The target, a bacterial four helix bundle protein: MKEFQHKGMASGKWSQFSLVEQLANIGSEVGRSIRWFKANDKERFESSFIRALELFELTLADNRWKGRRKEIARSKEVFCSLLTEPEFFKEIDHEFDSLNEYFLQFGIAANAKKGR

The starting binder, a nanobody (VHH): EVQLLESGGGLVQPGGSLRLSCAASGFTDDLYYMSWVRQAPGKGPEWVSGISVLTGITYYARSVKGRFTISRDNSKNTLYLQMNSLRAEDTAVYYCARQSLLSLLLGGPGDFDYRGQGTLVTVSS

Structure prediction before any mutation:
Amino acid sequence: MKEFQHKGMASGKWSQFSLVEQLANIGSEVGRSIRWFKANDKERFESSFIRALELFELTLADNRWKGRRKEIARSKEVFCSLLTEPEFFKEIDHEFDSLNEYFLQFGIAANAKKGR
Amino acid sequence: EVQLLESGGGLVQPGGSLRLSCAASGFTDDLYYMSWVRQAPGKGPEWVSGISVLTGITYYARSVKGRFTISRDNSKNTLYLQMNSLRAEDTAVYYCARQSLLSLLLGGPGDFDYRGQGTLVTVSS
Repeated sequence: MKEFQHKGMASGKWSQFSLVEQLANIGSEVGRSIRWFKANDKERFESSFIRALELFELTLADNRWKGRRKEIARSKEVFCSLLTEPEFFKEIDHEFDSLNEYFLQFGIAANAKKGR
Repeated sequence: EVQLLESGGGLVQPGGSLRLSCAASGFTDDLYYMSWVRQAPGKGPEWVSGISVLTGITYYARSVKGRFTISRDNSKNTLYLQMNSLRAEDTAVYYCARQSLLSLLLGGPGDFDYRGQGTLVTVSS
């Protein structure tokens, strides 16, 4: 039996989030995955990597974003490539910084709405 | 359907000012950058300035920083470029462009959607 690490998210709470909020949550796990990858902490890396993939799948399954799925899937593809095939990148730290910067914008927007 | 219509171009002396406008319609969410891109005769497109519709953060090319100001009126869905201290090298057709915030190719002119015919700015004495 396959089990999501985010059972509360799988039970429908995820669908109450906007796309910006979903991408902000994904970005947190992406950031953790990169941090633990760089630190050579295999256990924490694998945990955060799996959580990030589960959140990507929940967002890609959300029918509200049907017209945006190609772009979201592209960001998942880049995330996976950087962390599972890092030897194919000459300047991997630059790629990590670019990906973190890409997700940061969603975290900024999500926090601005809460602070208002 | 997205529509972008530029206006406000003209002939101006060096050191002068112009304000460009872009009337935008057809946006269904705020997950976009809006940008000004210019193309001088015989040259490729050059990104000038951009603003995130989502965050409001503004960006400028080094060649125009301190002289140009990008802004947006959310109530009218209108993008502006205030151009001050104009120089001959600013002569170009200026285009309003849109790019998805979800694209990983941020800030580059290659994926901008140029819908209008542009507005000509000529800086000459």

Residues are numbered sequentially along each chain, not by an antibody scheme. Apart from Arg68 in a loop, the site lay on the target's helices. It combined a charged patch (Arg68, Glu71, Arg74) with nonpolar and aromatic surface (Val20, Val78, Tyr102, Phe106, Ile108, Ala109) and polar groups such as Glu101 and Gln105.

In the starting binder, Asp29, Leu31 and Tyr32 of CDR1 met target Arg68, and Leu54 of CDR2 lay against target Val20 and Ala109. CDR3 supplied hydrogen bonds from Ser100 and packing from Leu101, Leu102 and Leu104. All structures and binding effects described here were computed rather than measured.

## Variant 1

Y33G in CDR1, with S100D, S103A and P109A in CDR3, was predicted to improve binding greatly over the start, and all four were carried forward. Binder Tyr33 and Ser103 had only grazed the target, and Pro109 had no lasting contact. Asp100 gave up serine's hydrogen bonds to target Arg68 and Glu71 and put a negative charge beside the latter.

The binder shifted, gaining hydrogen bonds from its Leu31 backbone to target Arg68 and from its Ser52 to target Gln105, while its Leu101 backbone lost one to Gln105. Smaller side chains may have allowed a better fit, but no single mutation could be credited.

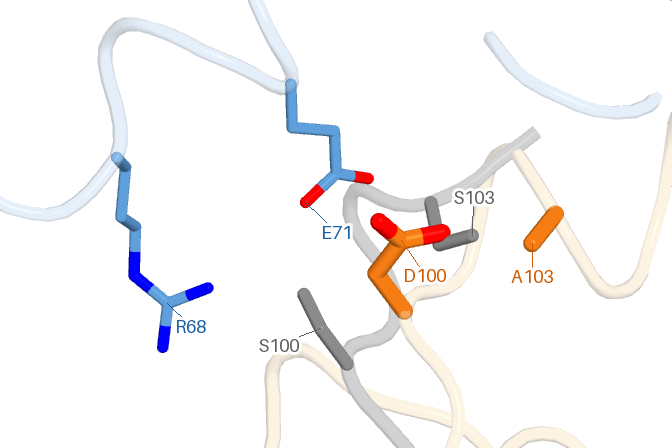
S100D and S103A near target Arg68 and Glu71, with old side chains gray, new ones orange and target residues blue. These views use one predicted model apiece and draw its polar contacts as dashes; the description keeps to bonds found in a majority of the models.

## Variant 2

With D100S and G108R in CDR3, the design came out ahead in the prediction and became the current lead. The restored Ser100 still rested against target Glu71, plausibly without the repulsion between two carboxylates. Binder position 108 had no lasting target contact as glycine or arginine, although an indirect contribution remained possible.

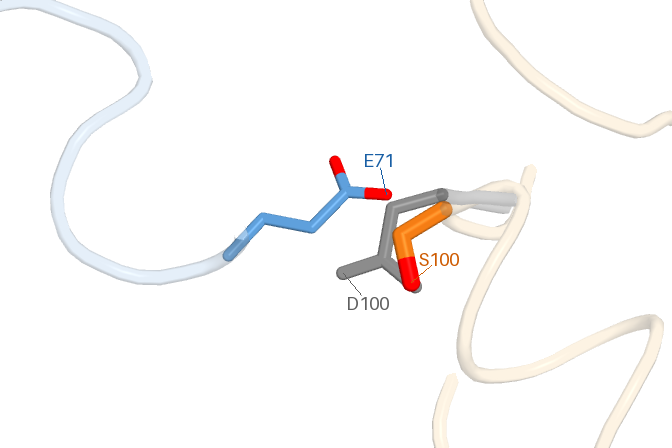
D100S beside target Glu71.

## Variant 3

V53L in CDR2 and L101Y in CDR3 were predicted to impair binding severely. Binder Leu101 had nestled against target Tyr102 and Phe106, while Val53 had no regular partner. A larger, more polar tyrosine may not have fitted against those rings, but there was no reliable model of the complex to check.

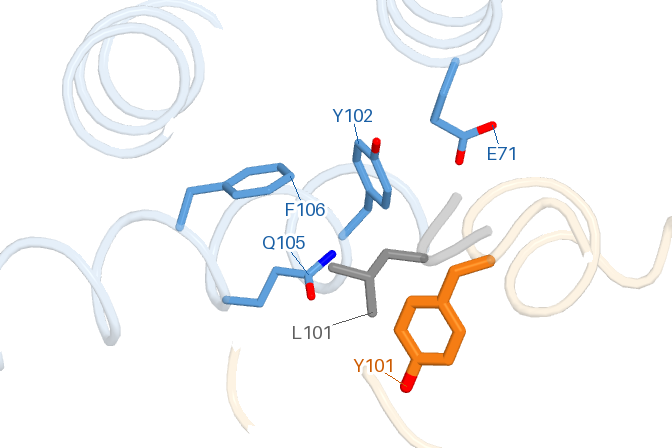
L101Y among target Glu71, Tyr102, Gln105 and Phe106.

## Variant 4

The CDR3 pair L102F and L106D fell far behind the current lead in the prediction. Binder Leu102 had contacted target Glu71, Arg74, Ser75 and Tyr102, and binder Leu106 had covered target Val78 and Ser98. The variant could not be placed with confidence. One possible cause was the cost of stripping water from an aspartate next to a nonpolar valine.

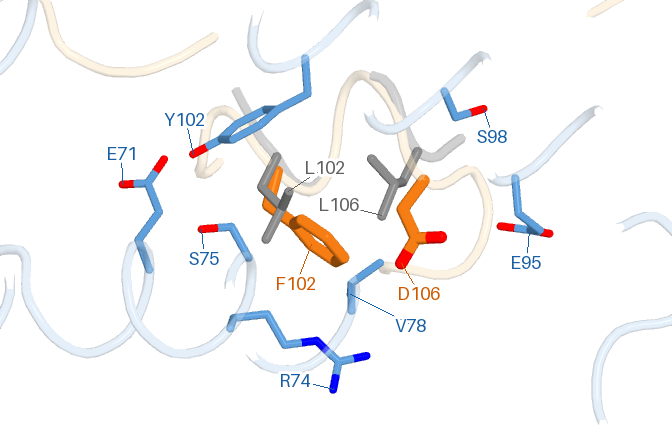
L102F and L106D with target Glu71, Arg74, Val78, Ser98 and Tyr102.

## Variant 5

Combining G33Y in CDR1 with S100D, L105I and L106F in CDR3 greatly impaired predicted binding. Binder Tyr33 made a hydrogen bond to target Gln105, but the pose moved, and binder Thr55 and Tyr59 lost theirs to that residue. Tyr59 also let go of target Glu101.

Binder residue 105 traded target Glu101 and Gln105 for Ser98 and Leu99, binder Phe106 kept only target Val78, and Asp100 again brought like charges together. The broken CDR2 hydrogen bonds may have outweighed the new one.

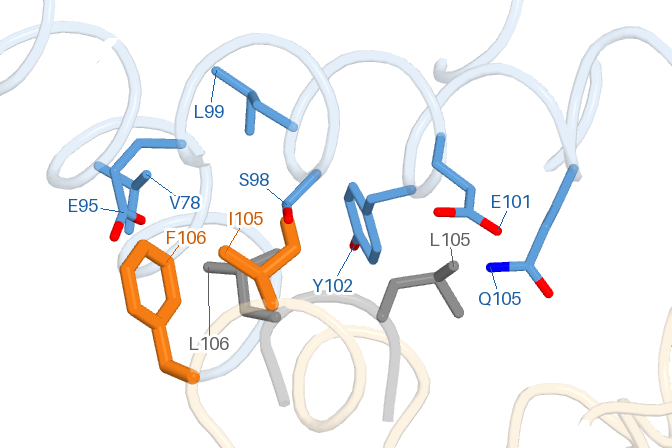
L105I and L106F with target Val78, Ser98, Leu99, Glu101, Tyr102 and Gln105.

## Variant 6

S100T and L102F in CDR3 left predicted binding about level, and neither was adopted. Threonine lay against target Glu71 as serine had. Phenylalanine kept leucine's contacts and also reached target Val78, which binder Leu106 no longer touched. This tolerance suggested that L106D had been the main problem in variant 4.

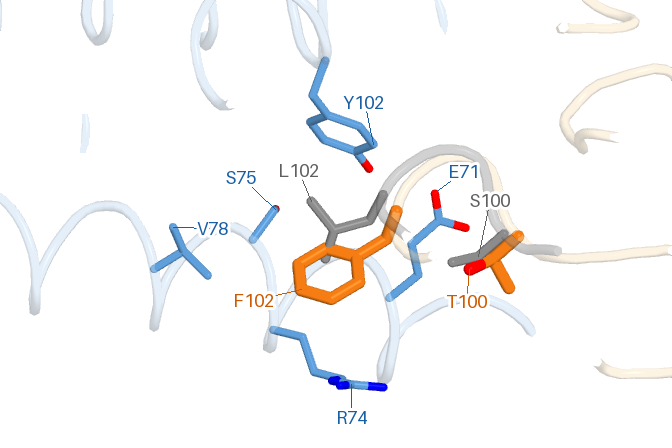
L102F and S100T with target Glu71, Arg74, Ser75, Val78 and Tyr102.

## Variant 7

The prediction put S52D in CDR2 with S100Y in CDR3 far behind the current lead. No dependable pose emerged. Both mutations replaced small binder serines, one hydrogen-bonded to target Gln105 and the other against target Glu71, so added charge at 52 or bulk at 100 could have been responsible.

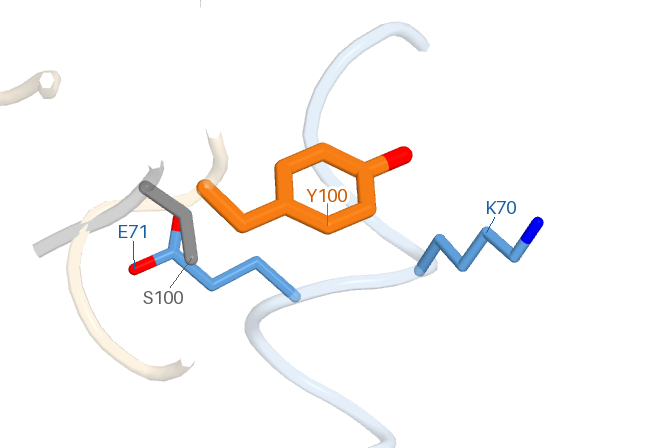
S100Y near target Lys70 and Glu71.

## Variant 8

L102I, L105Y, L106S and R108K, all in CDR3, were predicted to impair binding sharply. Three interface leucines changed at once, including binder Leu105, which had lain across target Glu101, Tyr102 and Gln105. Altered shape and added polarity may have spoiled their packing, but the modelled complex was too uncertain to show how.

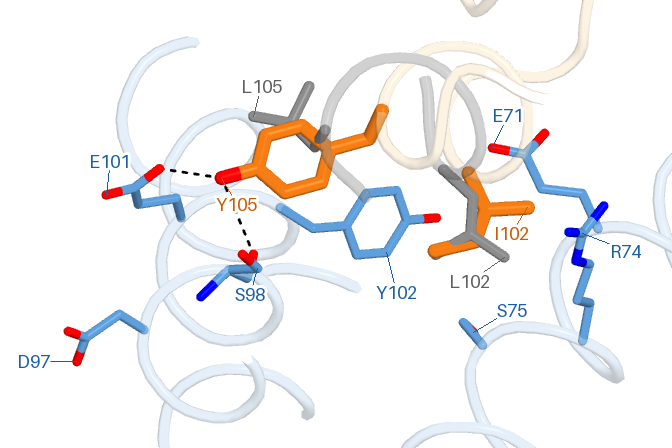
L102I and L105Y with target Glu71, Arg74, Ser75, Glu101 and Tyr102.

## Variant 9

S100N and L106S in CDR3 came out far behind in the prediction. Asparagine maintained contact with target Glu71, but the short serine lost leucine's hold on target Val78 and Ser98. Binder Leu102 also lost its packing and backbone hydrogen bond with target Glu71, suggesting that the disturbance spread along the loop.

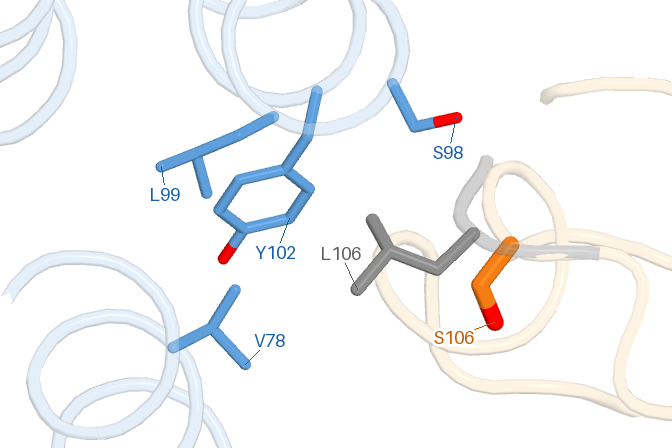
L106S with target Val78, Ser98, Leu99 and Tyr102.

## Variant 10

Predicted binding dropped steeply with L101I and L106N in CDR3. Isoleucine retained target Tyr102 and Phe106 and added Gln105, whereas asparagine only brushed target Ser98. Binder Leu102 again parted from target Glu71. The resemblance to variant 9 pointed to a need for nonpolar packing at binder position 106.

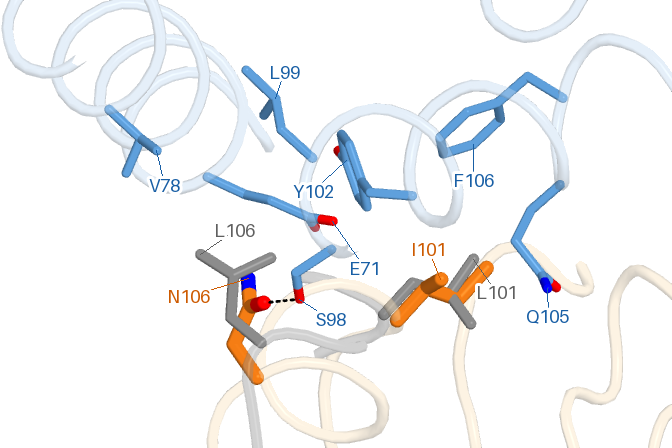
L101I and L106N with target Val78, Ser98, Tyr102, Gln105 and Phe106.

## Variant 11

L31G, L54V, L101R and R108Q, spanning all three CDRs, were predicted to impair binding greatly. Glycine removed the side chain that had met target Arg68, valine shortened the one on target Gln105, Phe106 and Ala109, and arginine put charge in a nonpolar contact. Any of these could have mattered, and no convincing pose was found.

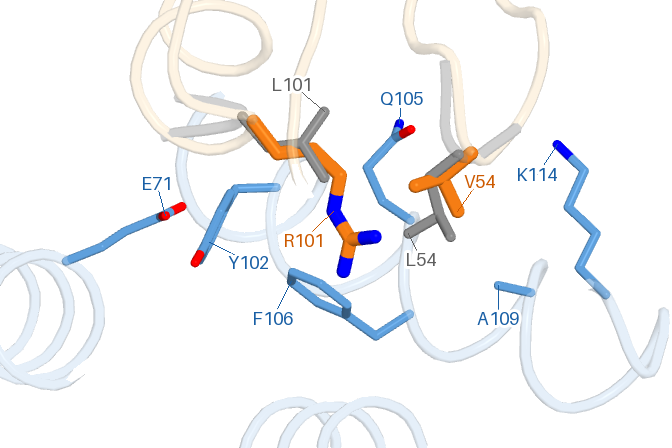
L101R and L54V laid onto the earlier design's pose, near target Tyr102, Gln105, Phe106 and Ala109.

## Variant 12

The variant with L101W and R108Q in CDR3 trailed far behind in the prediction. Tryptophan kept target Tyr102 but lost Phe106, and binder position 108 stayed off the interface. The binder shifted, breaking the salt bridge from its Asp29 and the backbone hydrogen bond from its Leu31 to target Arg68. The bulky indole may have forced this movement, which new packing elsewhere apparently did not repay.

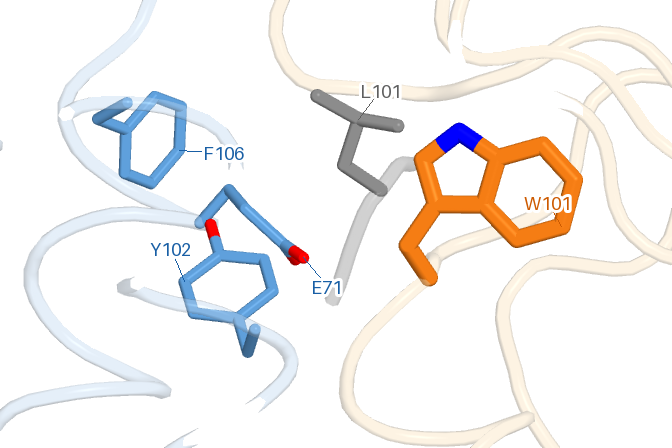
L101W with target Glu71, Tyr102 and Phe106.

## Variant 13

A103F and R108L in CDR3 brought a large predicted loss of binding. Phenylalanine gained a contact with target Arg74 that alanine had lacked, and binder position 108 still had no lasting partner. The contacts did not explain this result.

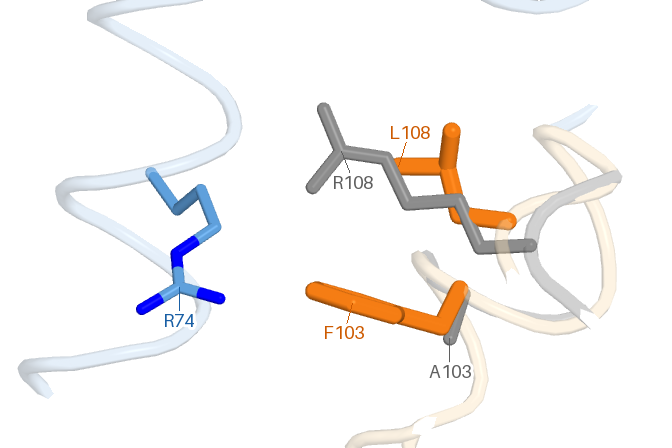
A103F and R108L with target Arg74.

## Variant 14

L31Q in CDR1, G56A and I57Y in CDR2, and L105F in CDR3 together came out far behind in the prediction. In a shifted pose, binder Tyr57 met target Gln105 and Ile108, and the binder's Phe105 backbone bonded to target Ser98. However, binder Gln31 lacked leucine's contacts with target Arg68, binder Asp29 lost its salt bridge there, and binder Leu54 left target Gln105 and Ala109. As in variant 12, new contacts seemed a poor exchange for the original grip on Arg68.

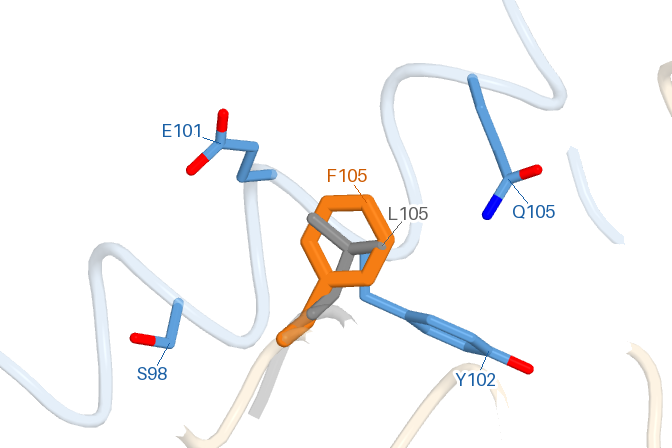
L105F with target Ser98, Glu101, Tyr102 and Gln105.

## Variant 15

S52N in CDR2, with S100D, L106F and A109P in CDR3, was predicted to impair binding heavily. Binder Asn52 kept the hydrogen bond to target Gln105, phenylalanine added target Leu99, and proline stayed out of contact. Binder Asp100 gained a salt bridge to target Arg74 but sat close to target Glu71. That repulsion may have contributed, as may the separation of binder Thr55 from target Gln105 and binder Leu54 from target Ala109.

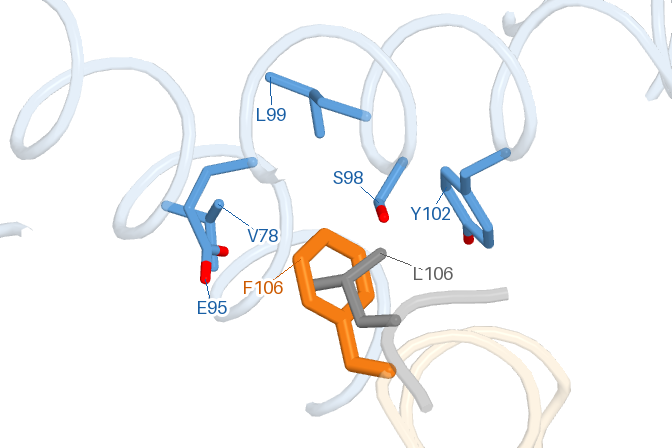
L106F with target Val78, Ser98, Leu99 and Tyr102.

## Variant 16

L31D in CDR1, L54E and T55E in CDR2, and L102Q in CDR3 left the design far behind in the prediction, without a trustworthy pose. Three packing leucines became polar or charged, as well as losing their shape, and the threonine contacting target Gln105 and Ile108 became acidic. The CDR2 glutamates probably suited the largely nonpolar surface there poorly.

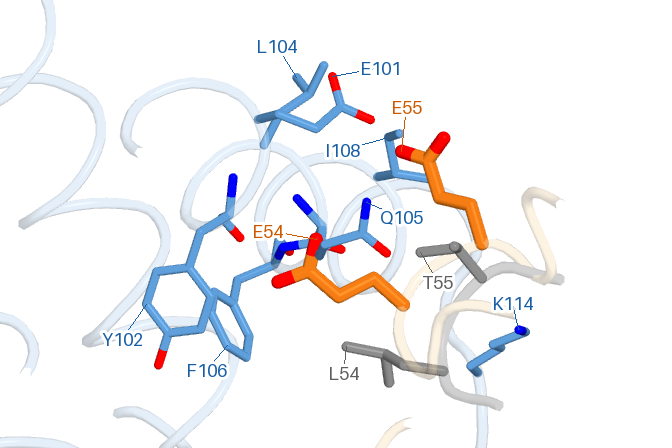
L54E and T55E laid onto the earlier design's pose, near target Glu101, Gln105, Phe106 and Ile108.

## Variant 17

D29Q and L31R in CDR1, with L101F and D111Q in CDR3, were predicted to impair binding severely. The glutamines removed the charges that had paired with target Arg68 and Arg74, and binder Arg31 may have repelled Arg68. With the placement uncertain, these effects could not be separated from that of the ring at binder position 101.

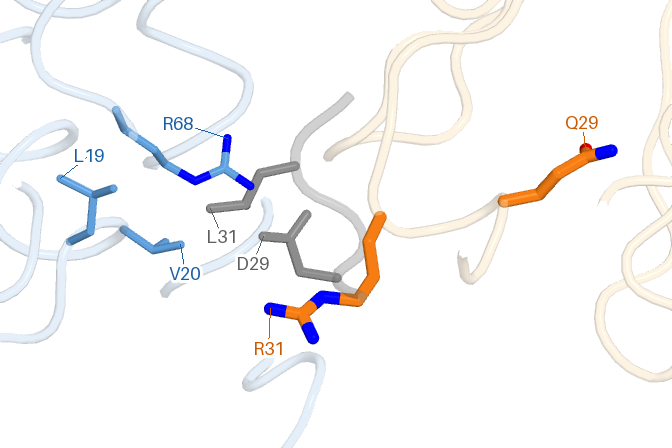
L31R and D29Q laid onto the earlier design's pose, near target Leu19, Val20 and Arg68.

## Variant 18

S52N in CDR2 and S100M in CDR3 came out far behind the current lead in the prediction. The complex could not be modelled reliably. Asparagine had preserved serine's bond to target Gln105 in variant 15, so a long methionine crowding target Glu71 was a plausible cause, although both Asn52 variants fared badly.

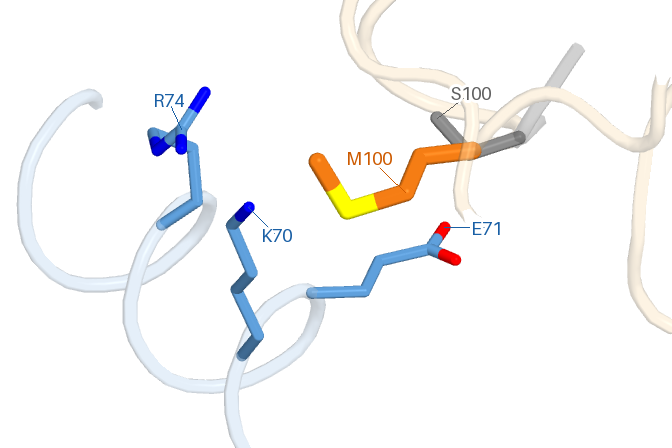
S100M with target Lys70, Glu71 and Arg74.

## What the predictions favored

The best design overall was variant 2: EVQLLESGGGLVQPGGSLRLSCAASGFTDDLYGMSWVRQAPGKGPEWVSGISVLTGITYYARSVKGRFTISRDNSKNTLYLQMNSLRAEDTAVYYCARQSLLALLLGRAGDFDYRGQGTLVTVSS

It carried Y33G, S103A, G108R and P109A, with position 100 back to serine. Its interface was confidently modelled, and it came out far ahead of the start in predicted binding. None of the four new residues made a lasting target contact, so their benefit was presumably indirect.

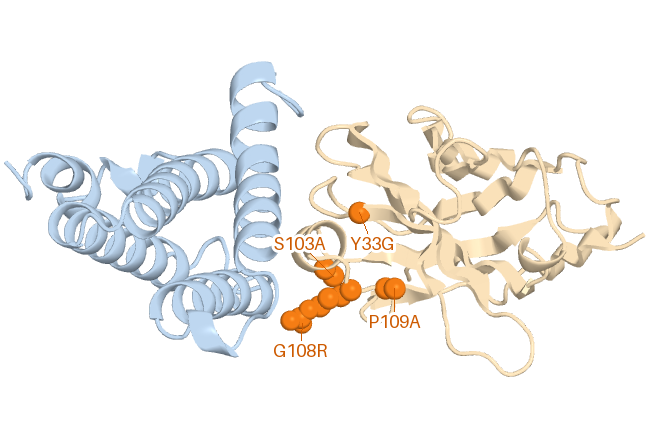
The whole final complex, with the target pale blue, the binder pale orange and side chains that differ from the start as orange spheres.

The predictions favored a core of CDR3 leucines: binder Leu101 on target Tyr102 and Phe106, Leu102 on target Glu71, Arg74, Ser75 and Tyr102, Leu105 on target Glu101, Tyr102 and Gln105, and Leu106 on target Val78 and Ser98. Phenylalanine at binder 102 was tolerated alongside threonine at 100, where a small, neutral hydroxyl side chain appeared to suit target Glu71.

Around that core, they favored acidic binder residues at 29 and 111 for target Arg68 and Arg74, leucines at 31 and 54 for packing, and the hydroxyl-bearing Ser52, Thr55 and Tyr59 for hydrogen bonds to target Gln105. They argued against polar residues at binder 106, aromatic or charged ones at 101, bulk or negative charge at 100, and changes that loosened the hold on target Arg68 or Gln105. Because every variant combined mutations, these preferences for individual positions remained inferences.